The most distinctive residue at this site is a tyrosine on a target strand, and the binder reaches it mainly with its second helix and the loop leading into that helix. The target is FliW, a flagellar assembly factor from Pseudomonadota, and the sequence shown may be one domain of it. The binder is a small helical protein of 69 residues.

Every structure described here is a computed model, and every outcome is a predicted change in binding rather than one observed in an experiment.

Target sequence: MQAMTQQTTTAPASQTISDNQGASMMSEPMHSDVSHKDGATLTFNTRFGTVELREDRLLEFPQGLFGFRECTQFGLAKLPSVEGSPLLLLQCVNQPSIAFLVADPSQLGVDITKDDISEALAETSMSASDTQFLTILTLYDQGDSYYLTANLKAPVLINSANRTGQQFIFSNKSYSTQHKL

Starting design: MSKVTNLKILLAIYGIEGINKKKVLKQMKEAYSKFSEEEKKEIIEYLKENEEVLLKFAKDFVEEVLKNQ

Predicted complex (target, then binder):
């Protein structure tokens, strides 16, 4: 259903990401900020490189993500070395070894219908102007090539008005959880 | 999704720790070989605009494409 990070027993072979981030998580000084710095940044060593998250732009996910209910604080970052790609990293702050590769489906050439967008907004009581839809991506290793899939059925919705996020499941059964890009 | 966007995705994959870089490089070269002249121009401009950063992790691909111009 969603992109599993490096910790699943069947972690998508498509990620082939080492668990070095998990090892560094045990010593991470996240949220021990006693300096009370406004705009302070948090640094994460990820499989995608070193990412920095602004502390004042962190997102609260009160219900986590499906399969990751205790991951309740995230940051959204561009990948550190590839500007202009549609890929973003949704990094869990309170469990630093957990991150998700995400993208706006419109940048992937995948259309979510206006009716389905309206359903999500109504069900979550969000306005279109405050909402960012992101699909969780999974990387697959197909032997001689890699490819990504997008979970179009269960996008992540980011509410910029209050800096919260949640995962929503469309009622439309035509959306795949593993739409090949 | 455009072929140029797909190539940028492959570049992002190329930079993932632990990835099989030779496999992704082959995919990028094969994808690029199928580009139209307009698509090649678009990706070459992107590579030139981002050359300093991309040479740090995707040197072989960047140099191959830019030197063949």
């Amino acid at each position: 259903m969603q992109a599993m990070t490096q910790q699943t027993t069947t972690a998508p072979a498509s990620q082939t990401i080492s668990d070095n981030q998990g090892a560094s998580m045990m010593s991470e000084p996240m949220h021990s900020d006693v300096s009370h710095k406004d705009g302070a940044t948090l640094t994460f060593n990820t499989r995608f490189g070193t990412v920095e998250l602004r502390e004042d732009r962190l997102l609260e996910f009160p219900q986590g993500l499906f399969g990751f209910r205790e991951c309740t604080q995230f940051g959204l970052a561009k990948l550190p070395s590839v500007e202009g790609s549609p890929l973003l990293l949704l990094q869990c702050v309170n469990q630093p070894s957990i991150a998700f590769l995400v993208a706006d489906p419109s940048q992937l050439g995948v259309d979510i219908t206006k009716d389905d967008i309206s359903e999500a907004l109504a069900e979550t009581s969000m306005s279109a102007s405050d909402t960012q839809f992101l699909t969780i991506l999974t990387l697959y290793d197909q032997g001689d090539s890699y490819y990504l899939t997008a979970n179009l059925k269960a996008p992540v919705l980011i509410n910029s008005a209050n800096r919260t996020g949640q995962q929503f499941i469309f009622s439309n059964k035509s959306y795949s959880t593993q739409h090949k890009l | 999704m455009s072929k140029v966007t797909n190539l940028k995705i492959l570049l992002a994959i190329y930079g993932i720790e632990g990835i099989n870089k030779k496999k992704v490089l082959k995919q990028m070269k094969e994808a690029y070989s199928k580009f139209s002249e307009e698509e090649k121009k678009e990706i070459i401009e992107y590579l030139k605009e981002n050359e300093e950063v991309l040479l740090k992790f995707a040197k072989d691909f960047v140099e191959e494409v830019l030197k063949n111009q």

The tyrosine is the target's Y146. In the starting model, the binder's I13, I19, N20, K23, V24 and Q27 all touched it. N20 hydrogen-bonded to it through its own backbone, and the side chain of Q27 bonded to its backbone. Beside it, K23 formed a salt bridge with the target's D141. Elsewhere, the binder's M1 lay against the target's L108 and L181, I16 sat on R47 and F48, and the first and third helices covered the target loop running from P80 to P86. Each candidate below was compared with the baseline, meaning the best design up to that point.

## Candidate 1: A12→I

This mutation replaced a small alanine on the binder's first helix with isoleucine. It was predicted to strengthen binding, and the candidate became the new baseline. A12 had touched only the target's V82. I12 instead reached F48, L79, P80, P86 and L87, a largely greasy patch formed by strand and loop residues. The likely reason is size: a larger hydrophobic side chain can cover more of that patch than a methyl group can. Nearby, the side chain of K8 gained a hydrogen bond to the backbone of the target's G84, while Y46 gave up its bond to the backbone of E83 and rested on V82.

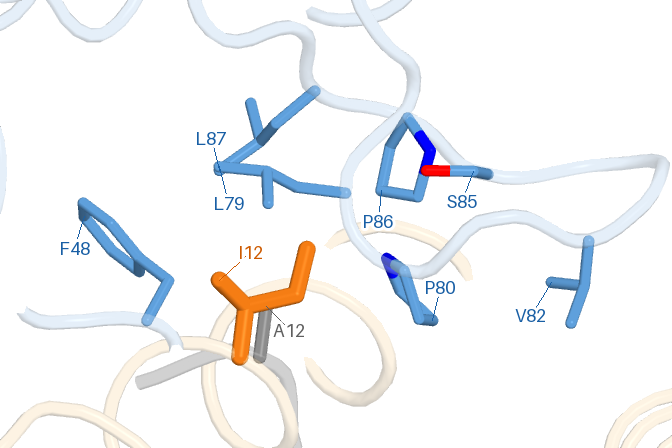
Close-up of A12→I, with the old side chain in gray, the new one in orange and the target's F48, L79, P80, V82, S85, P86 and L87 in blue. Only one of the repeated predictions is pictured each time, with dashes for its possible hydrogen bonds; the description keeps to bonds found in a majority of the models.

## Candidate 2: K23→A

Here the lysine on the second helix was cut back to alanine. The mutation was predicted to be neutral, and the baseline stayed as it was. On paper the loss looked serious. K23 had made a salt bridge with the target's D141, a side-chain hydrogen bond to the backbone of G143, and contacts with G143, D144, S145 and Y146. A23 kept only a contact with D144. One inference is that the salt bridge contributed little net binding in the model, perhaps because a charged side chain must give up water to form it.

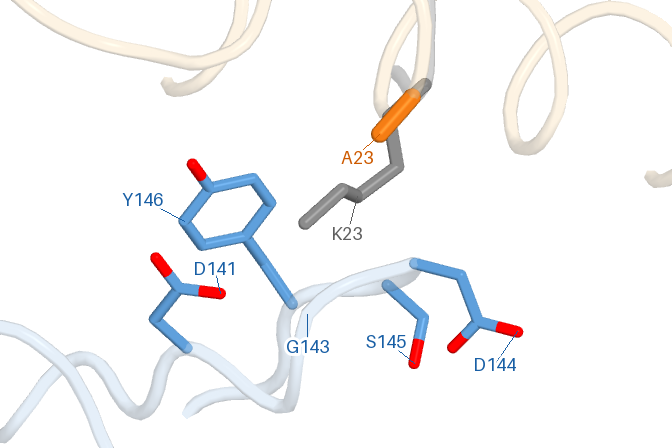
Close-up of K23→A beside the target's D141, G143, D144, S145 and Y146.

## Candidate 3: K23→M/Y46→M

This candidate put methionine at K23 on the second helix and at Y46 on the third. The pair was predicted to weaken binding by a large margin, so it was not carried forward. M23 still touched the target's D144, S145 and Y146, but the salt bridge with D141 and the bond to the backbone of G143 were gone. Y46 had rested on V82, whereas M46 held no steady contact. K8 also lost its bond to the backbone of G84. Because alanine at position 23 had been harmless, the missing salt bridge alone is a poor explanation. The damage may come from methionine at 23, from the loss of Y46, or from both together, and this candidate cannot separate them.

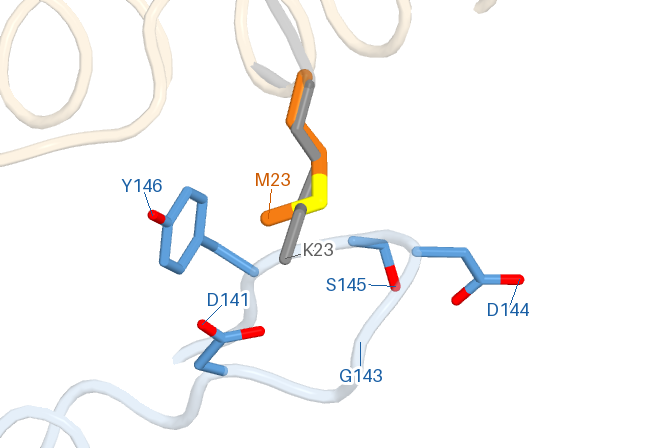
Close-up of K23→M, from the candidate that also carried Y46→M, beside the target's D141, G143, D144, S145 and Y146.

## Candidate 4: M1→S

The mutation swapped the first residue of the binder, in a loop, for serine. It was predicted to be harmful, and strongly so; the baseline held. M1 had paired backbone to backbone with the target's L108 while its side chain lay against L108 and L181. S1 kept none of this, and the whole modelled pose shifted. K8 lost its contacts with G84 and P86, and I9 lost its contact with P86. Serine is small and polar, so it probably could not replace the hydrophobic cover that methionine gave those leucines.

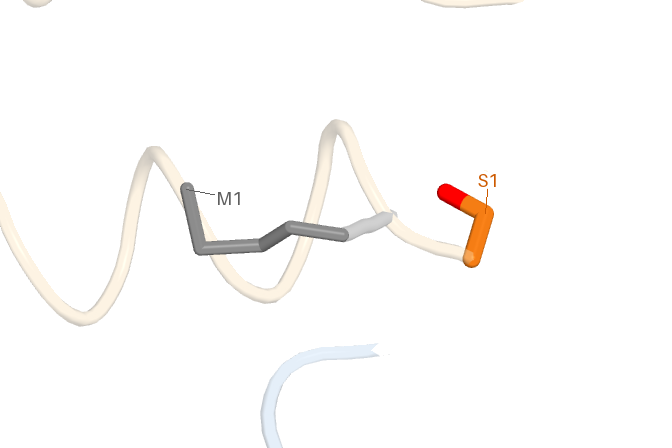
Close-up of M1→S, with the old binder laid onto the new pose and no target residue near enough to be drawn.

## Candidate 5: N20→W/V24→E

Two neighbors of the target's Y146 changed together: N20, in the loop before the second helix, became tryptophan, and V24, on that helix, became glutamate. The pair was predicted to bind far worse, and it was dropped. In the baseline, N20 hydrogen-bonded to Y146 through its backbone and also touched it, while V24 gave it a hydrophobic neighbor. With both mutations in place, the model no longer settled on a reliable placement of the binder, so there are no new contacts to interpret. A charged glutamate in place of valine beside an aromatic ring is a plausible culprit, but the bulky tryptophan could equally be to blame.

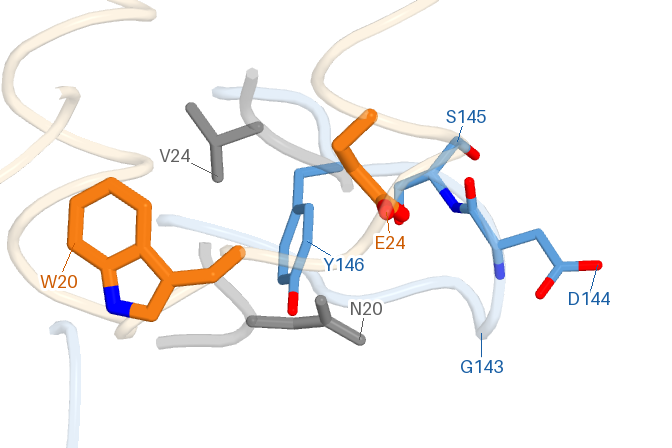
Close-up of N20→W/V24→E around the target's G143, D144, S145 and Y146.

## Candidate 6: F57→V

On the third helix, phenylalanine was trimmed to valine. The change was predicted to be harmless, leaving binding about where it was, and the baseline was kept. F57 had made only a marginal contact with the target's F48, and V57 made no steady contact at all. I12 also lost its touch on F48. Since the original ring was doing so little at the interface, it makes sense that a smaller hydrophobic residue cost nothing noticeable.

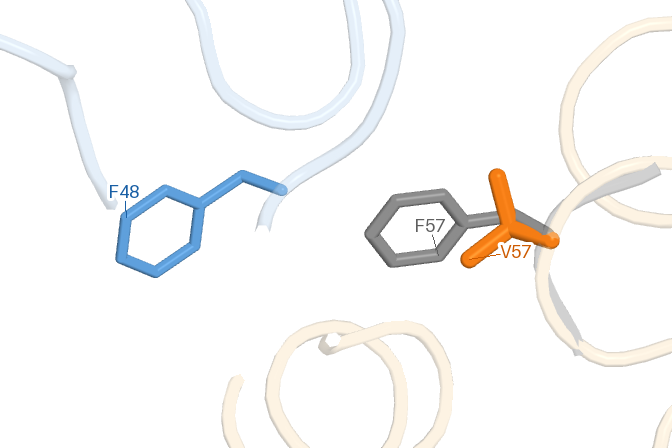
Close-up of F57→V near the target's F48.

## Candidate 7: Q27→F

This mutation turned a polar glutamine on the second helix into phenylalanine. A large loss in binding was predicted, and the candidate was set aside. The side chain of Q27 had hydrogen-bonded to the backbone of the target's Y146 and rested on S145. With F27, the model gave no trustworthy arrangement of the complex. Phenylalanine's side chain cannot form that kind of hydrogen bond, which probably matters here, although without a reliable pose the cause stays uncertain.

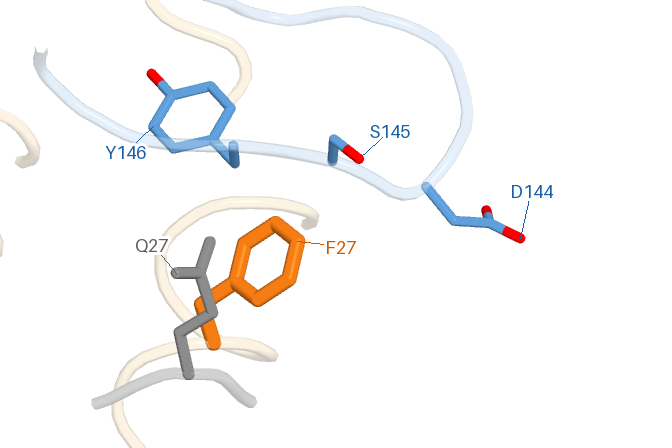
Close-up of Q27→F beside the target's D144, S145 and Y146.

## Candidate 8: I16→M/V53→E

One mutation fell in the loop after the first helix, where I16 became methionine; the other placed glutamate at V53 on the third helix. Together they were predicted to be beneficial, a plain gain, and the candidate became the new baseline. M16 kept the contacts I16 had made with the target's R47 and F48 and added L139. E53 stayed against V82, as valine had, while I13 lost its contact with Y146. Methionine's longer, flexible side chain may account for the extra reach to L139. The contacts do not show what glutamate contributed, and the pair was not split, so neither mutation can claim the gain.

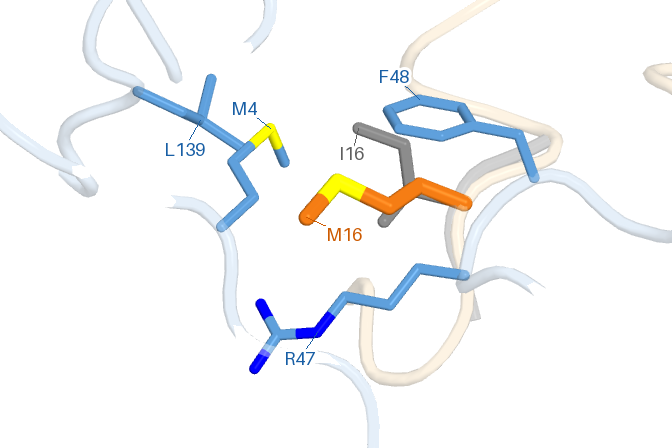
Close-up of I16→M, from the candidate that also carried V53→E, beside the target's M4, R47, F48 and L139.

## Candidate 9: E38→S/E49→K

Both mutations sat on the third helix, at positions with no steady target contact in the baseline. The pair was predicted to be neutral, so the baseline did not change. S38 remained clear of the target. K49 formed a salt bridge with the target's E83, a sensible match of opposite charges, yet the prediction showed no benefit from it. Such a contact near the edge of an interface may be worth little once the cost of losing water is paid.

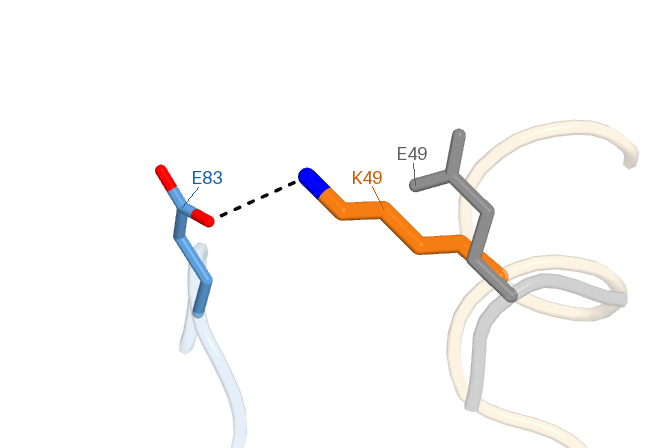
Close-up of E49→K, from the candidate that also carried E38→S, beside the target's E83.

## Candidate 10: E49→K/F61→Y

The same lysine on the third helix was joined by tyrosine at F61 on the fourth. Binding was predicted to be about the same, and the baseline stood. K49 again paired with the target's E83. Position 61 touched nothing on the target before or after the change, so the added hydroxyl group had no partner there to affect.

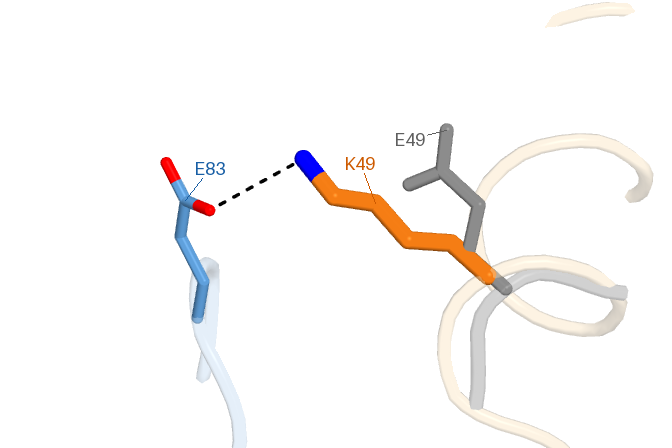
Close-up of E49→K, from the candidate that also carried F61→Y, beside the target's E83.

## Candidate 11: N50→E/F57→L

Two third-helix residues facing the target's proline-rich loop were changed, N50 to glutamate and F57 to leucine. The pair was predicted to weaken binding, and it was not kept. N50 had rested on V82, but E50 sat against E83. F57 had touched P80, and L57 moved to S81. The pose shifted too, and K8 lost its bond to the backbone of G84 as well as its contact with P86. Placing one acidic side chain beside another is a likely source of trouble, though the leucine was never tested apart from it.

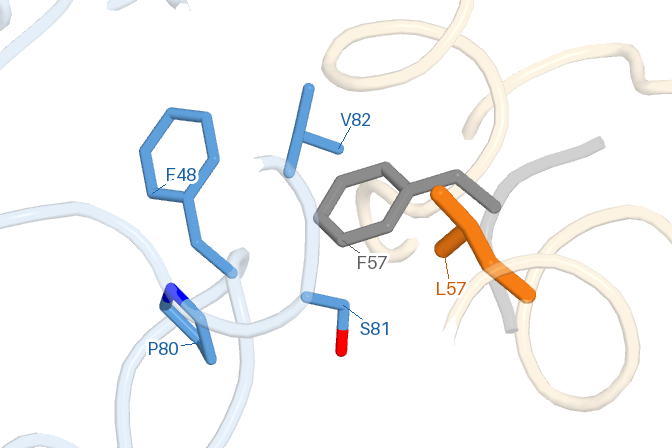
Close-up of F57→L, from the candidate that also carried N50→E, beside the target's F48, P80, S81 and V82.

## Candidate 12: M1→K/E17→P

Lysine replaced the first methionine, and proline replaced E17 in the loop after the first helix. The combination was predicted to be deleterious, with a large loss, and the baseline remained. K1 kept the backbone pairing with the target's L108 but no longer covered L108 and L181. P17 still touched R47, but the backbone hydrogen bond that E17 had shared with it was gone. Some contacts appeared elsewhere, including I13 on Y146, without rescuing the prediction. A charged lysine is a poor substitute for methionine against leucines, which fits the earlier serine result, but the share owed to proline is unknown.

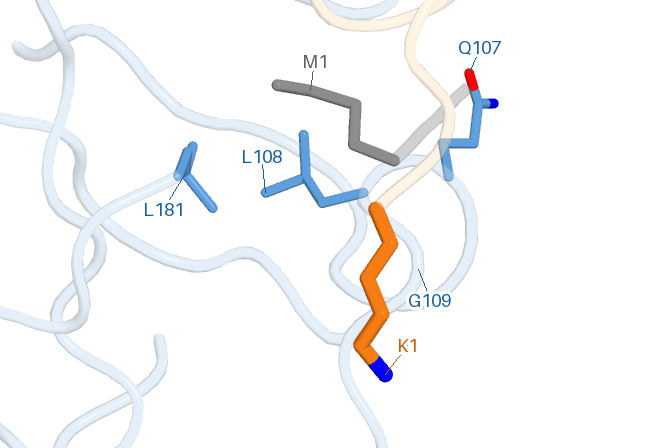
Close-up of M1→K, from the candidate that also carried E17→P, beside the target's Q107, L108, G109 and L181.

## Candidate 13: K34→S/E49→K

Serine at K34, near the end of the second helix, was combined with lysine at E49. The prediction was neutral and the baseline was unchanged. Neither position had a steady target contact beforehand, and neither gained one. This time K49 did not pair with the target's E83, which suggests that the salt bridge seen in other models is not dependable.

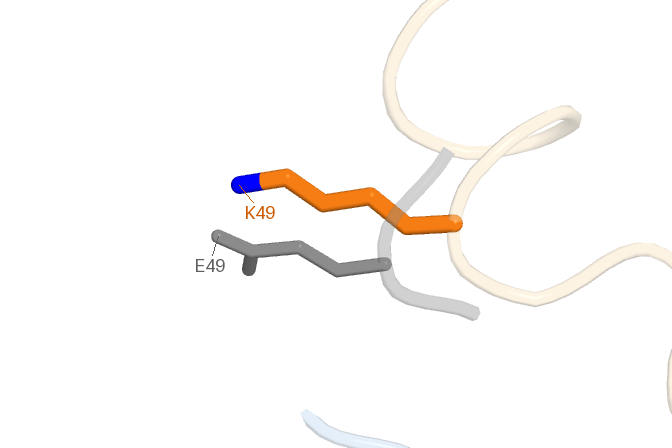
Close-up of E49→K, from the candidate that also carried K34→S, with no target residue near enough to be drawn.

## Candidate 14: I43→A

A third-helix isoleucine that did not touch the target was reduced to alanine. This was predicted to be harmless, and the baseline was retained. Contacts moved slightly elsewhere: I13 regained Y146, while L54 lost P80. With no direct role for position 43 at the interface, a small effect on binding is unsurprising. Whether the binder folds as well without that isoleucine is a separate question that these contacts do not answer.

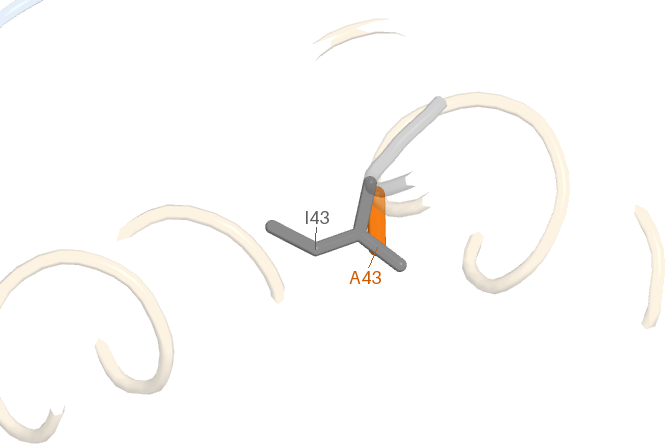
Close-up of I43→A, with no target residue near enough to be drawn.

## Candidate 15: I12→F

The first-helix isoleucine was enlarged to phenylalanine. The mutation was predicted to bind worse, and the baseline kept its isoleucine. F12 still touched the target's F48, L79 and L87 and newly reached L101, but it lost P80 and P86. T5, I9 and I13 picked up contacts nearby, while L54 lost P80. The ring is probably too bulky for this spot, given that isoleucine had improved on alanine there.

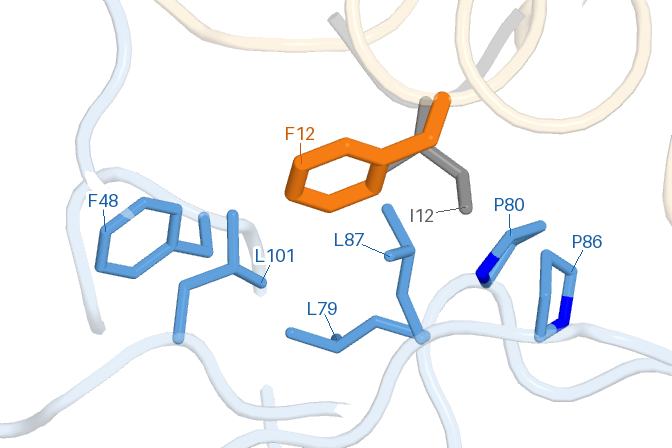
Close-up of I12→F beside the target's F48, L79, P80, P86, L87 and L101.

## Candidate 16: E49→K

Here the third-helix charge reversal was made alone. It was predicted to be neutral, and the baseline was left in place. K49 formed its salt bridge with the target's E83, and Y46 gained a contact with G84. Even without a companion mutation, the new charge pair brought no predicted advantage, so other changes were not needed to explain its earlier lack of effect.

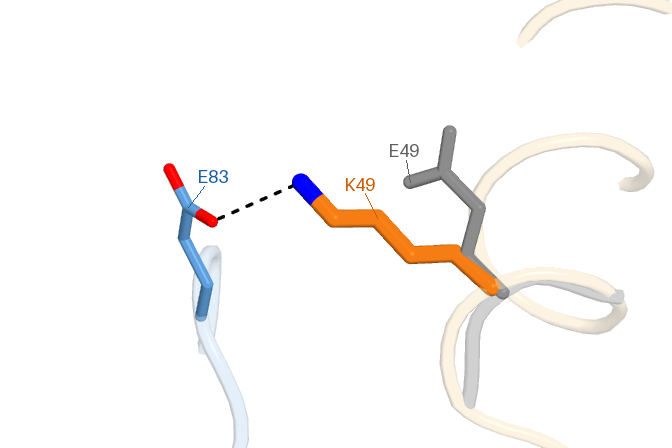
Close-up of E49→K beside the target's E83.

## Candidate 17: F35→L/F61→Y

Leucine replaced F35, in the loop after the second helix, and tyrosine replaced F61 on the fourth helix. No real change in binding was predicted, and the baseline was not replaced. Both positions were away from the target before and after. The only difference at the interface was a contact between F57 and the target's F48, which did not register as a gain.

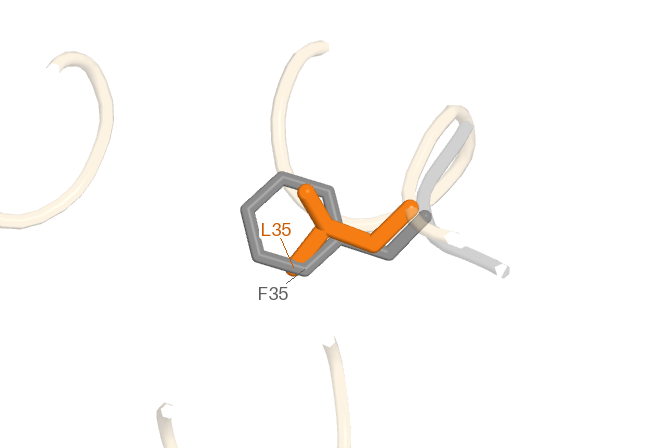
Close-up of F35→L, from the candidate that also carried F61→Y, with no target residue near enough to be drawn.

## The best design

The best design overall was the baseline set by I16→M/V53→E, which also carried A12→I. It was predicted to bind better than the starting design, and its modelled interface was a confident one.

Final design: MSKVTNLKILLIIYGMEGINKKKVLKQMKEAYSKFSEEEKKEIIEYLKENEEELLKFAKDFVEEVLKNQ

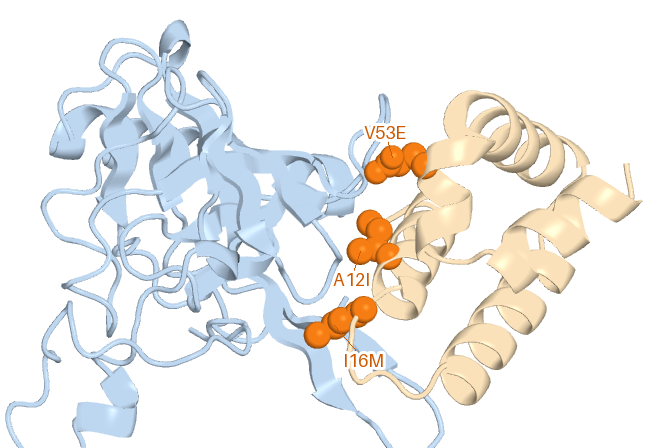
The whole final complex, with the target in pale blue, the binder in pale orange and the side chains that differ from the start as orange spheres.

## What this target wants from a binder

The predictions favor a binder that covers hydrophobic ground with side chains of the right size and keeps its polar contacts around Y146. At position 12, facing F48, L79, P80, P86 and L87, they favor isoleucine: alanine was too small and phenylalanine worse. At position 1, they favor methionine against L108 and L181. Serine alone was strongly unfavorable, and lysine also failed, though in company with proline at 17.

Around Y146, glutamine at 27 is worth keeping, since phenylalanine there was predicted to be very harmful. N20 and V24 are best left alone until each is tested singly, because only their joint replacement was tried. K23 is less critical than its salt bridge suggests: alanine was tolerated, while methionine failed only alongside the loss of Y46.

Methionine at 16 and glutamate at 53 are favored as a pair, with credit unassigned. Along the third helix, an acid at 50 close to the target's E83 looks risky, although it was tested only with leucine at 57. Valine at 57 was harmless. Lysine at 49 could pair with E83 but never brought a predicted gain, so adding charge pairs at this edge is a weak strategy. The changes tried at 34, 35, 38, 43 and 61, all away from the target, were neutral, and mutations there are unlikely to improve the interface directly.